# Minibinder variants against bacterial cyclohexyl-isocyanide hydratase

The target is a bacterial cyclohexyl-isocyanide hydratase.

Target sequence: MSKTIGIIAFDRVLTAEVIGPAEVFGMAAASDWFAGAKVLIIGVEPQPTIRTEEGIRIQVDATIADDVQLDVLLVPGGNDVSHLIENPQLNAFIRKHEAAAEWVGSMCAGAFVLGGAGVLDGKQATTWFGGETRLQAQFPAIQVVHDRPVVLDQRRITANGGLVSYRAALVLLAQLTSLAHAHEVYQGLGLARLGTWEDIEATVVGVN

Starting binder sequence: NMYSSSDRLLASGKLSPEERQAIEDYLAAEKPLARQLSEAWESGDKEEAARVWAEMIEVLNEFDAEMEELQAQ

In silico complex, binder last:
Amino acid sequence: MSKTIGIIAFDRVLTAEVIGPAEVFGMAAASDWFAGAKVLIIGVEPQPTIRTEEGIRIQVDATIADDVQLDVLLVPGGNDVSHLIENPQLNAFIRKHEAAAEWVGSMCAGAFVLGGAGVLDGKQATTWFGGETRLQAQFPAIQVVHDRPVVLDQRRITANGGLVSYRAALVLLAQLTSLAHAHEVYQGLGLARLGTWEDIEATVVGVN
Amino acid sequence: NMYSSSDRLLASGKLSPEERQAIEDYLAAEKPLARQLSEAWESGDKEEAARVWAEMIEVLNEFDAEMEELQAQ
Repeated sequence: MSKTIGIIAFDRVLTAEVIGPAEVFGMAAASDWFAGAKVLIIGVEPQPTIRTEEGIRIQVDATIADDVQLDVLLVPGGNDVSHLIENPQLNAFIRKHEAAAEWVGSMCAGAFVLGGAGVLDGKQATTWFGGETRLQAQFPAIQVVHDRPVVLDQRRITANGGLVSYRAALVLLAQLTSLAHAHEVYQGLGLARLGTWEDIEATVVGVN
Repeated sequence: NMYSSSDRLLASGKLSPEERQAIEDYLAAEKPLARQLSEAWESGDKEEAARVWAEMIEVLNEFDAEMEELQAQ
């Protein structure tokens, strides 16, 4: 059975947290072991286009008002998700898909949105680096984990933000398929070639 | 903005030196407490977990108060 991966999008979402998972699952969908899989960008607002925090416009495939069927629901973060945490339409959408979906997850501040929907209660979870204590304070029923970029617990996946979103998506792909399949996508994305800050510095300033 | 990654905030270039120092001090204070909390959870020591948690909340509240004061200047 082919999988449908839904990624929530909204104005001021962090670009990497939408595009990273979309790219991982999209590349996987080109392979025979994940053939027919679909990635849907699902808008919270009624408009057909959102603008990311970094200024990229994304045309959504659906909105939370649409009747979609998802095997995976991912909620990215942004620099301010306070208006999303208590959004009743979004909370209803999340709870509906939590009951039906194989995996529900978040990146960055998306954990606060999932917490507002009640779908992390009793589970280990994390959020953006440095926000863990805030998550625990606001949602005492979550067992918040520190110093772990990606946390898995009982069909929930939560992660730090930014480019850690690629790591989280690869972990989830491994859970859905296999470690070997996720490794193939990791290599296809060229992630091993990113290097360190020192590599960048050496290129710019030269060693001699 | 209470939802921004500490890495992103520290790199933003919009923080005063005092704001940067407050964030760095918070991260330094929180790190050993987070390790203690993790260890208490792994060992099943609920009393130690509660004690460490109370201290972590106190550190967070002090940080929030300091940042609020700095940003009001």

Every structure and binding outcome here is a computational prediction, and none has been measured.

## Binder helices 2 and 3

Under the E30Q/D64I variant, interaction with the target is predicted to be disfavoured. The changes remove an acidic side chain from each of helices 2 and 3. Neither this variant nor the starting binder can be placed reliably on the target, so contacts cannot explain the difference.

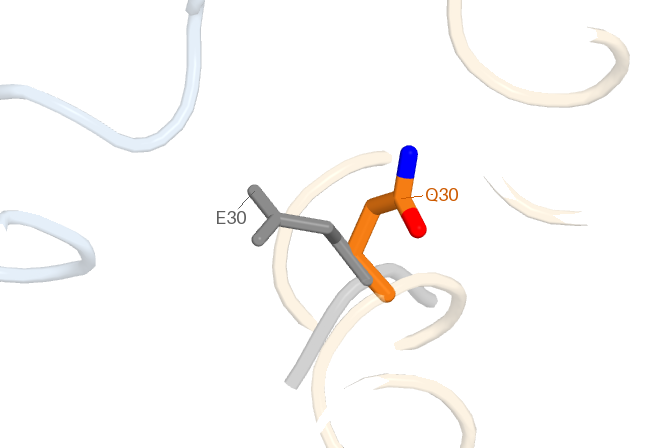
E30Q, with the old binder laid onto the new pose and no target residue near enough to draw; close-ups show old side chains in gray, new ones in orange and target residues in blue. Only one of the repeated predictions is pictured each time, with dashes for its possible hydrogen bonds; only those that persist from model to model count as bonds in the text.

For A34D/I57P, the prediction is a loss in affinity. Aspartate adds charge to helix 2, and proline may disrupt helix 3, but the binding position is still too uncertain to confirm either effect.

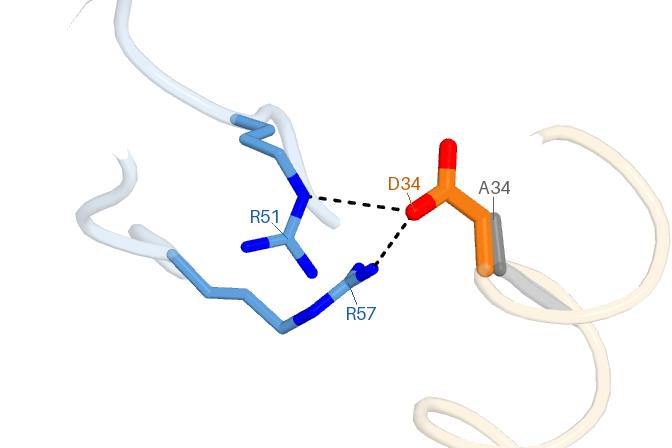
A34D near target R51 and R57, with the old binder laid onto the new pose.

With N1P/E30Y/L60W, the binder is expected to bind less readily. Proline enters the N-terminal loop and bulky aromatic rings enter helices 2 and 3, again without a dependable pose to interpret.

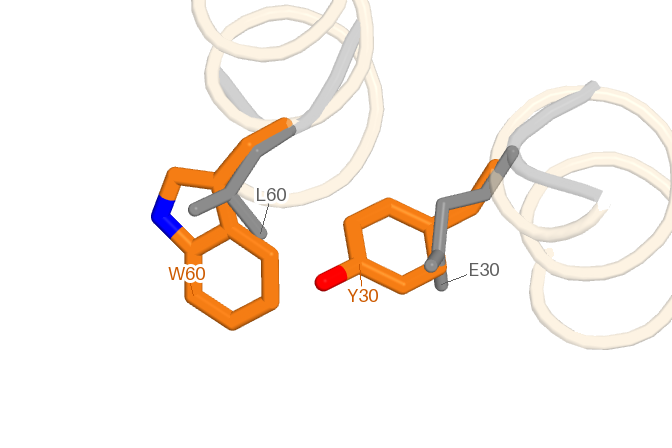
E30Y and L60W, with the old binder laid onto the new pose and no target residue near enough to draw.

Under D7R/W53T/L60W, the modelled interaction is also disfavoured. The variant reverses a charge in helix 1 and shifts aromatic bulk along helix 3, and its placement remains unresolved. The starting binder is still the parent sequence, on which each new variant is built.

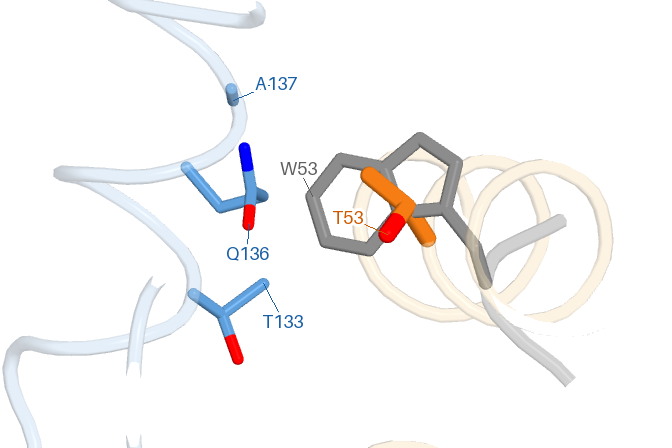
W53T with target T133, Q136 and A137.

## The N-terminal loop and neighbouring helices

The calculation for S4T/S5P/S6T points to a gain in affinity, and the binder now adopts a well-defined pose. In the loop, T4 rests against target N79 and hydrogen-bonds to its backbone, while P5 lies against target C108 and W128. At the start of helix 1, T6 hydrogen-bonds to target W128 and the backbone of target F129.

Proline offers a rigid, nonpolar ring suited to the tryptophan surface, and threonine keeps serine's hydroxyl while restricting the backbone more. Together they may hold the loop in a shape that fits, although their contributions cannot be separated. This variant becomes the parent sequence.

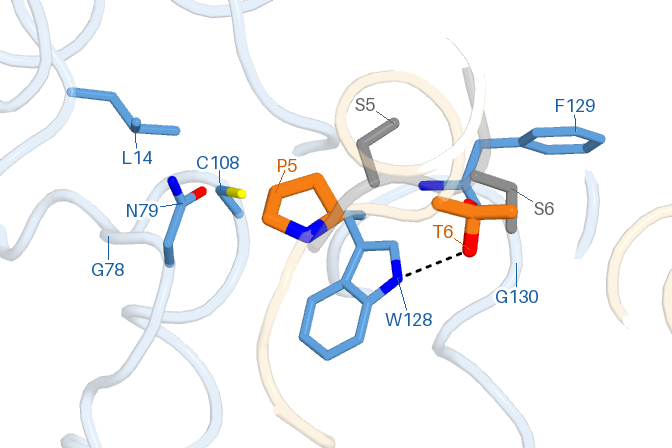
S5P and S6T among target residues including N79, C108, W128 and F129.

With M2T/D64Y, the binder is predicted to bind far less readily, and the pose becomes uncertain. In the parent sequence, both positions engage target R134: M2 through close contact and a backbone hydrogen bond, and D64 through a salt bridge from helix 3. Neutral tyrosine cannot replace that charge pair, which may account for part of the loss.

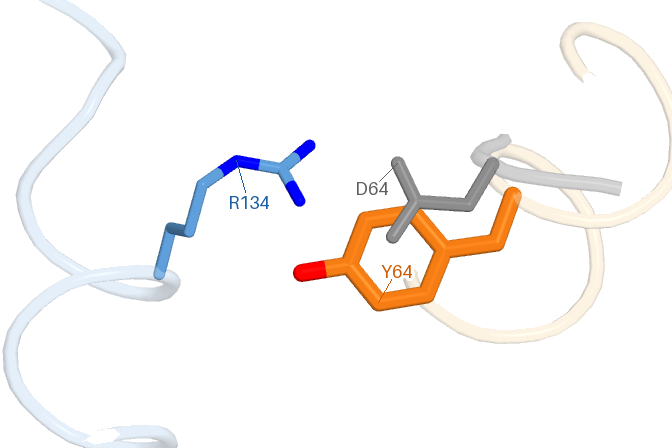
D64Y beside target R134, with the variant laid onto the earlier design's pose.

Under R8I/E30K, interaction is predicted to be strongly disfavoured, with no reliable placement. R8 in helix 1 normally lies against target L14 and forms a salt bridge with target E54, while E30 hydrogen-bonds to target T133 and H146. Isoleucine lacks the charge and lysine cannot accept hydrogen bonds, so either change could be responsible.

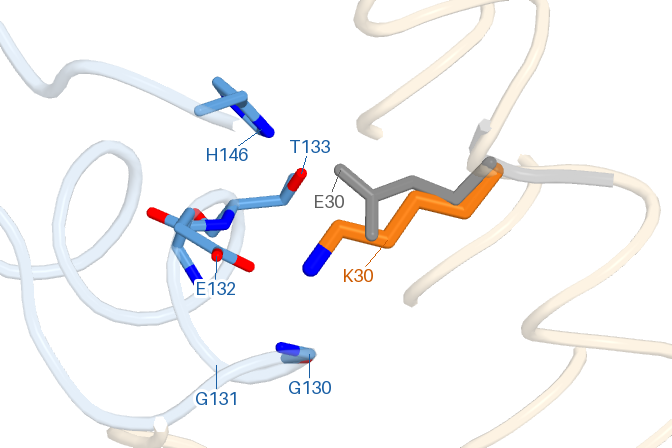
E30K near target E132, T133 and H146, with the variant laid onto the earlier design's pose.

For L27A/D64E, the computed result is a large loss in affinity and an unresolved pose. L27 in helix 2 only grazes target G130, and glutamate keeps the charge that D64 presents to target R134. These contacts do not readily explain so large an effect.

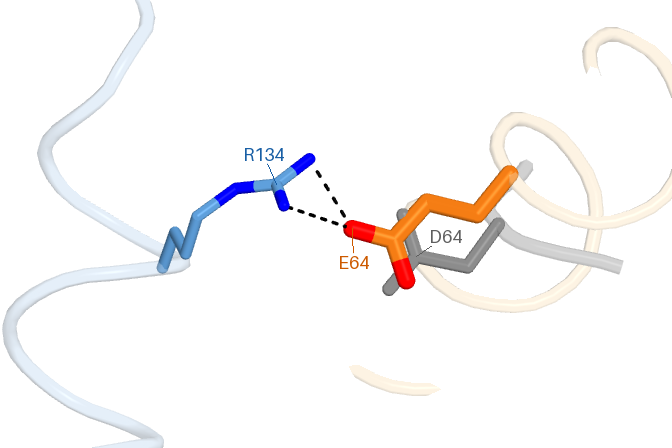
D64E with target R134.

With M2K/D7H, the binder is expected to bind more readily. K2 keeps methionine's contact and backbone hydrogen bond with target R134, and H7 brushes target W128 as well as F129, which D7 already grazes. Elsewhere, binder Y3 loses contact with target V81, R8 with target L14, and T6 its hydrogen bond to target W128. The contacts leave the gain unexplained, but both changes enter the parent sequence.

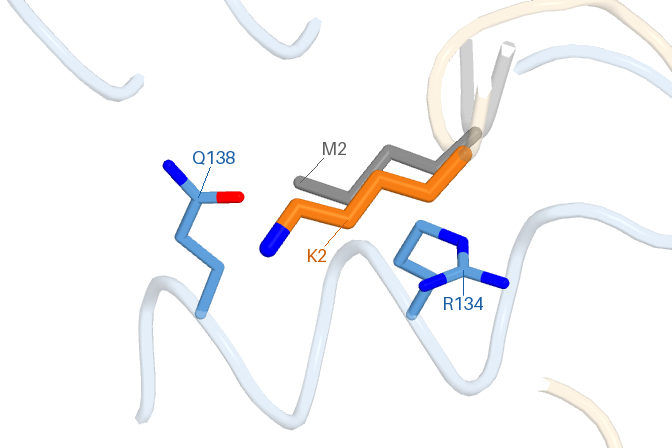
M2K with target R134 and Q138.

Under K2Y/T6I/Y26N, the modelled interaction is strongly disfavoured, and the binder has no settled position. Isoleucine lacks the hydroxyl of T6, a residue that hydrogen-bonds to the backbone of target F129, making it a plausible contributor. However, the variant also places a ring at the contact with target R134 and removes the helix 2 tyrosine that skims target G130 and T133.

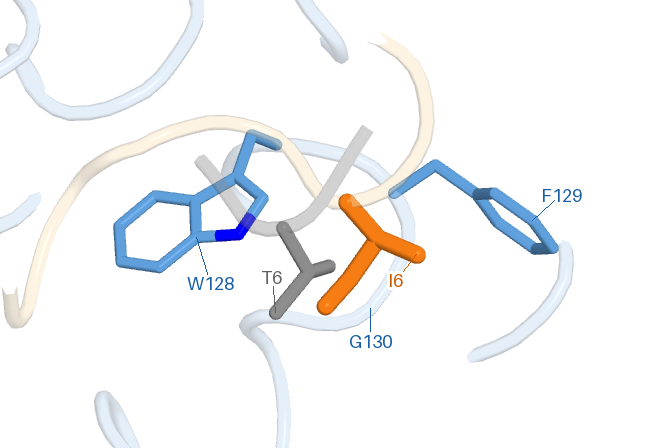
T6I with target W128, F129 and G130.

The prediction for K2V/I57V is no real difference in affinity. V2 engages target R134 as methionine and lysine do, consistent with a hydrogen bond that needs only the binder's backbone. In helix 3, the shorter V57 gives up isoleucine's contact with target A137 at no evident net cost. The parent sequence is unchanged.

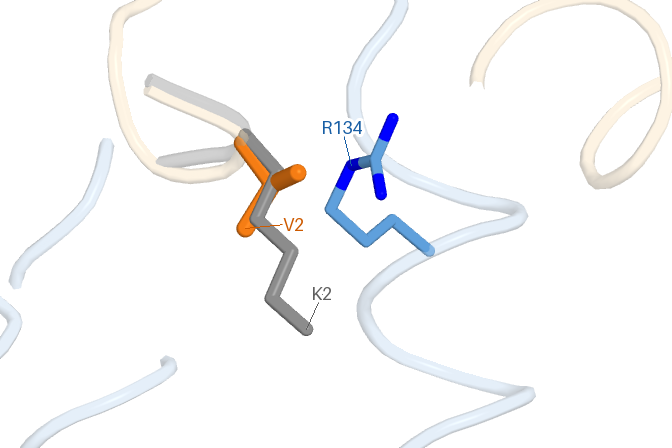
K2V with target R134.

## The helix faces opposite target residues 132 to 137

With E30K/L60E, the binder is predicted to bind far less readily and cannot be placed with confidence. Lysine might seem a better neighbour for target E132, but it gives up the glutamate that hydrogen-bonds to target T133 and H146. L60E meanwhile puts a charge where leucine covers target T133 and R134, a patch that may prefer nonpolar contact.

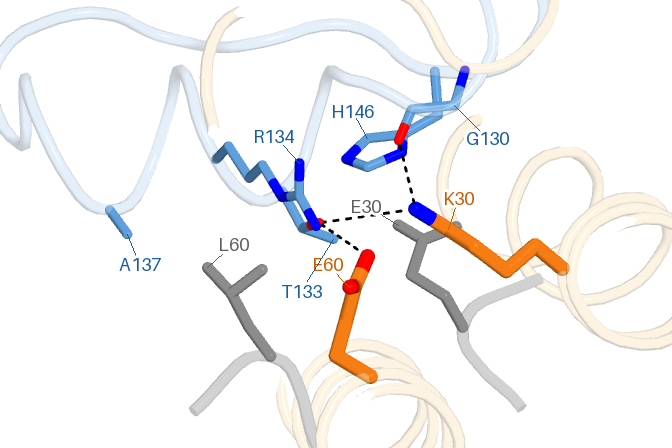
L60E and E30K with target G130, T133, R134, A137 and H146.

Under N1S/W53F/I57V, interaction is predicted to be favoured. S1 preserves asparagine's contact and hydrogen bond with target D80. In helix 3, F53 still lies against target Q136 and A137 but lacks tryptophan's contact with target T133, and V57 only skims target T133 and A137. Binder R8 regains target L14, while E30 loses its hydrogen bond to target H146. Smaller side chains may let the helix settle more comfortably, though no single change can be credited. All three join the parent sequence.

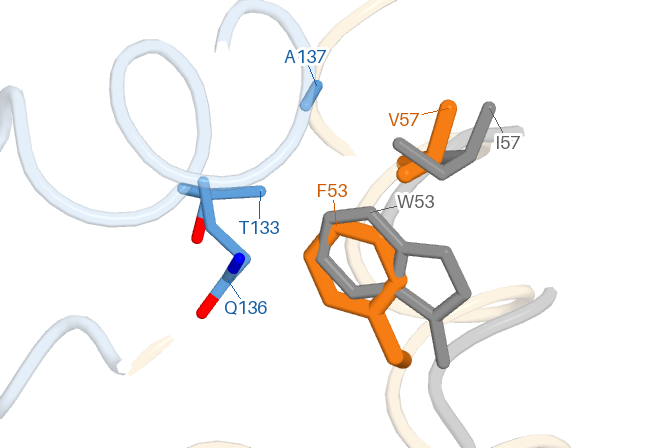
W53F and I57V with target T133, Q136 and A137.

For E30V/D64E, the calculation gives a large loss in affinity, this time with an interpretable pose. E64 retains the salt bridge to target R134, whereas V30 loses the hydrogen bond to target T133 and merely brushes it. New contacts from binder Y3 to target V81 and from binder Y26 to target G130 do not compensate. The lost hydrogen bond is a plausible cause, but both variants containing D64E fare badly, so the longer acid may also fit poorly.

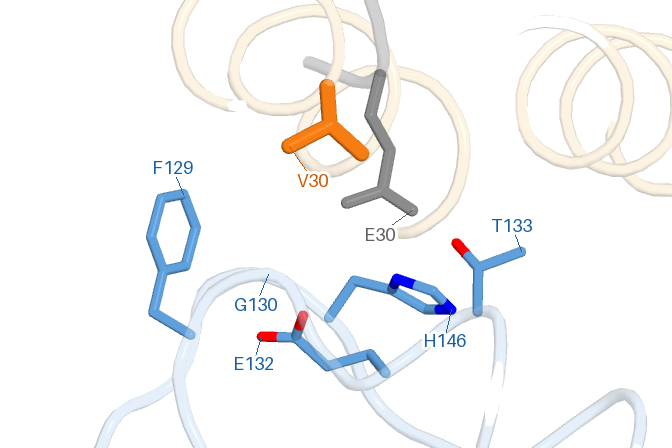
E30V with target F129, G130, E132, T133 and H146.

With R8M/L37I/L60Y, the binder is expected to bind far less readily. M8 lies against target L14, E53 and N79 but cannot keep the salt bridge to target E54. I37 in helix 2 grazes target H146 just as leucine does. Y60 retains contact with target R134 and loses target T133. Binder Y3 gains contact with target V81 and R134, including a hydrogen bond to the latter, while the D64 salt bridge disappears. The added contacts appear to be a poor exchange for the charge pairs.

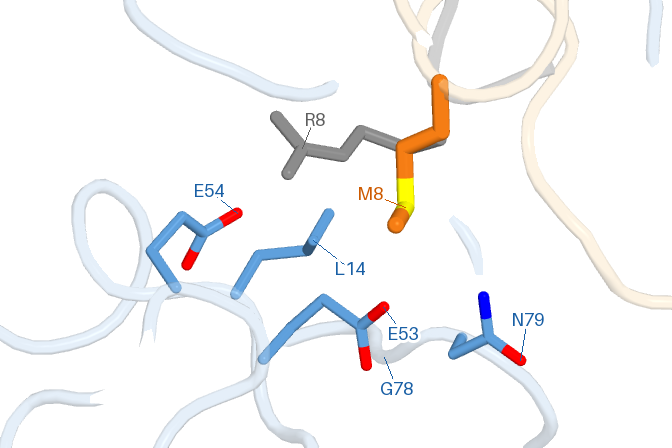
R8M with target L14, E53, E54, G78 and N79.

Under P5I/M56P/L60G, the modelled interaction is strongly disfavoured and the pose is no longer dependable. The variant replaces the proline that sits against target C108 and W128, the methionine that skims target T133 and H146, and the leucine over target T133 and R134. Proline and glycine both tend to destabilise helices, so helix 3 itself may suffer.

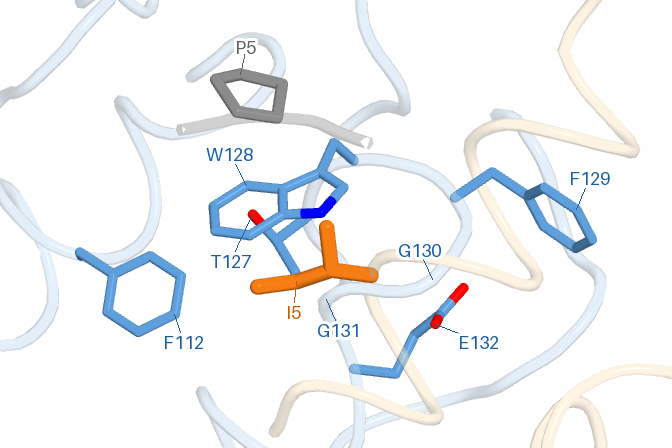
P5I near target F112, W128 and F129, with the variant laid onto the earlier design's pose.

## Binder helices 1 and 2

The prediction for S38M/W41R is a gain in affinity. In helix 2, S38 makes no persistent contact, whereas the longer, nonpolar M38 reaches the ring of target H146. W41 only grazes target Q143, but R41 hydrogen-bonds to target Q136 and the backbone of target V144, both suitable partners for a long hydrogen-bond donor. Binder R8 also gains contact with target N79. The paired changes appear to extend the interface, and both enter the parent sequence.

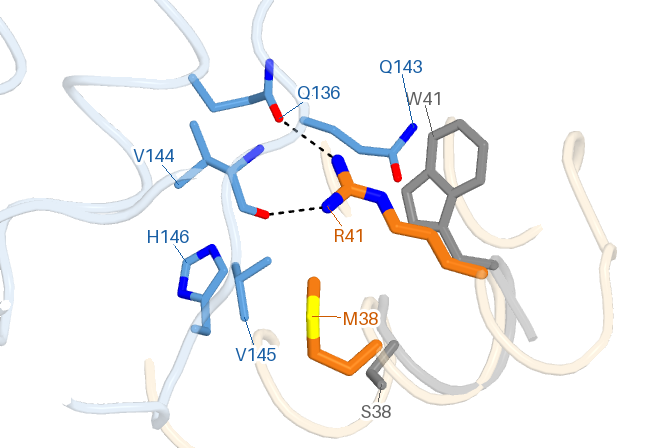
W41R and S38M with target Q136, Q143, V144, V145 and H146.

With T6N/A72S, the binder is predicted to bind less readily. In the current parent sequence, T6 again hydrogen-bonds to target W128, whereas N6 only brushes target W128, G130 and G131. Binder R8 loses target N79, and Y3 gains target V81. Position 72 in helix 3 makes no lasting contact as either residue, so the lost hydrogen bond is the likelier cause. Neither change is kept.

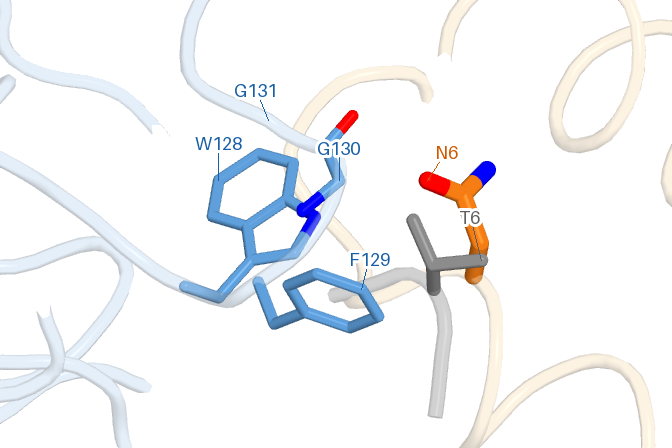
T6N with target W128, F129, G130 and G131.

## The interface as a whole

The best design is the S38M/W41R variant, which also carries N1S/M2K/S4T/S5P/S6T/D7H/W53F/I57V. Its predicted binding is far better than that of the starting binder, and its interface is modelled with confidence.

Final binder sequence: SKYTPTHRLLASGKLSPEERQAIEDYLAAEKPLARQLMEARESGDKEEAARVFAEMVEVLNEFDAEMEELQAQ

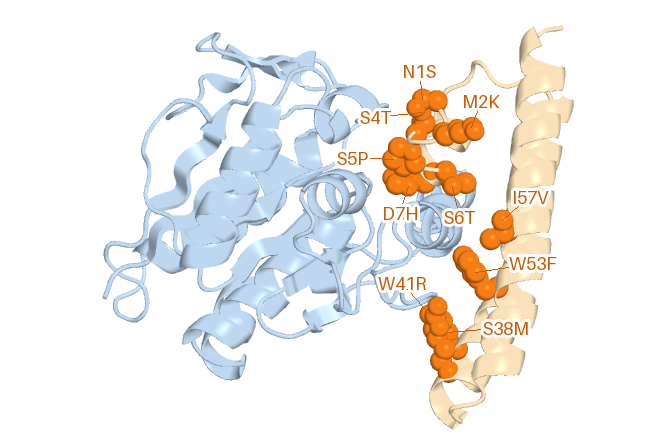
The final complex, with the target in pale blue, the binder in pale orange and side chains that differ from the start as orange spheres.

The predictions favour a binder whose N-terminal segment lies closely along the target. T4 pairs with target N79, a rigid P5 sits against target C108 and W128, and T6 supplies a hydroxyl beside target W128. S1 hydrogen-bonds to target D80, and the aromatic Y3, never varied, rests against target S82, I85, F112 and Q138. Position 2 holds target R134 as methionine, lysine or valine.

On the helices, the predictions favour arginine at 8 for target E54, aspartate at 64 for target R134, and glutamate at 30 for target T133, despite the nearby target E132. Nonpolar residues suit the surfaces between these polar contacts: L60 over target T133 and R134, F53 against target Q136 and A137, and A34 and M38 against target H146. R41 adds hydrogen-bond donors for target Q136 and V144.

Because every variant combines changes, these preferences remain inferences. The predictions argue against removing the salt bridges, replacing T6 or E30, lengthening D64, putting an aromatic or acidic residue at 60, and introducing proline or glycine into helix 3.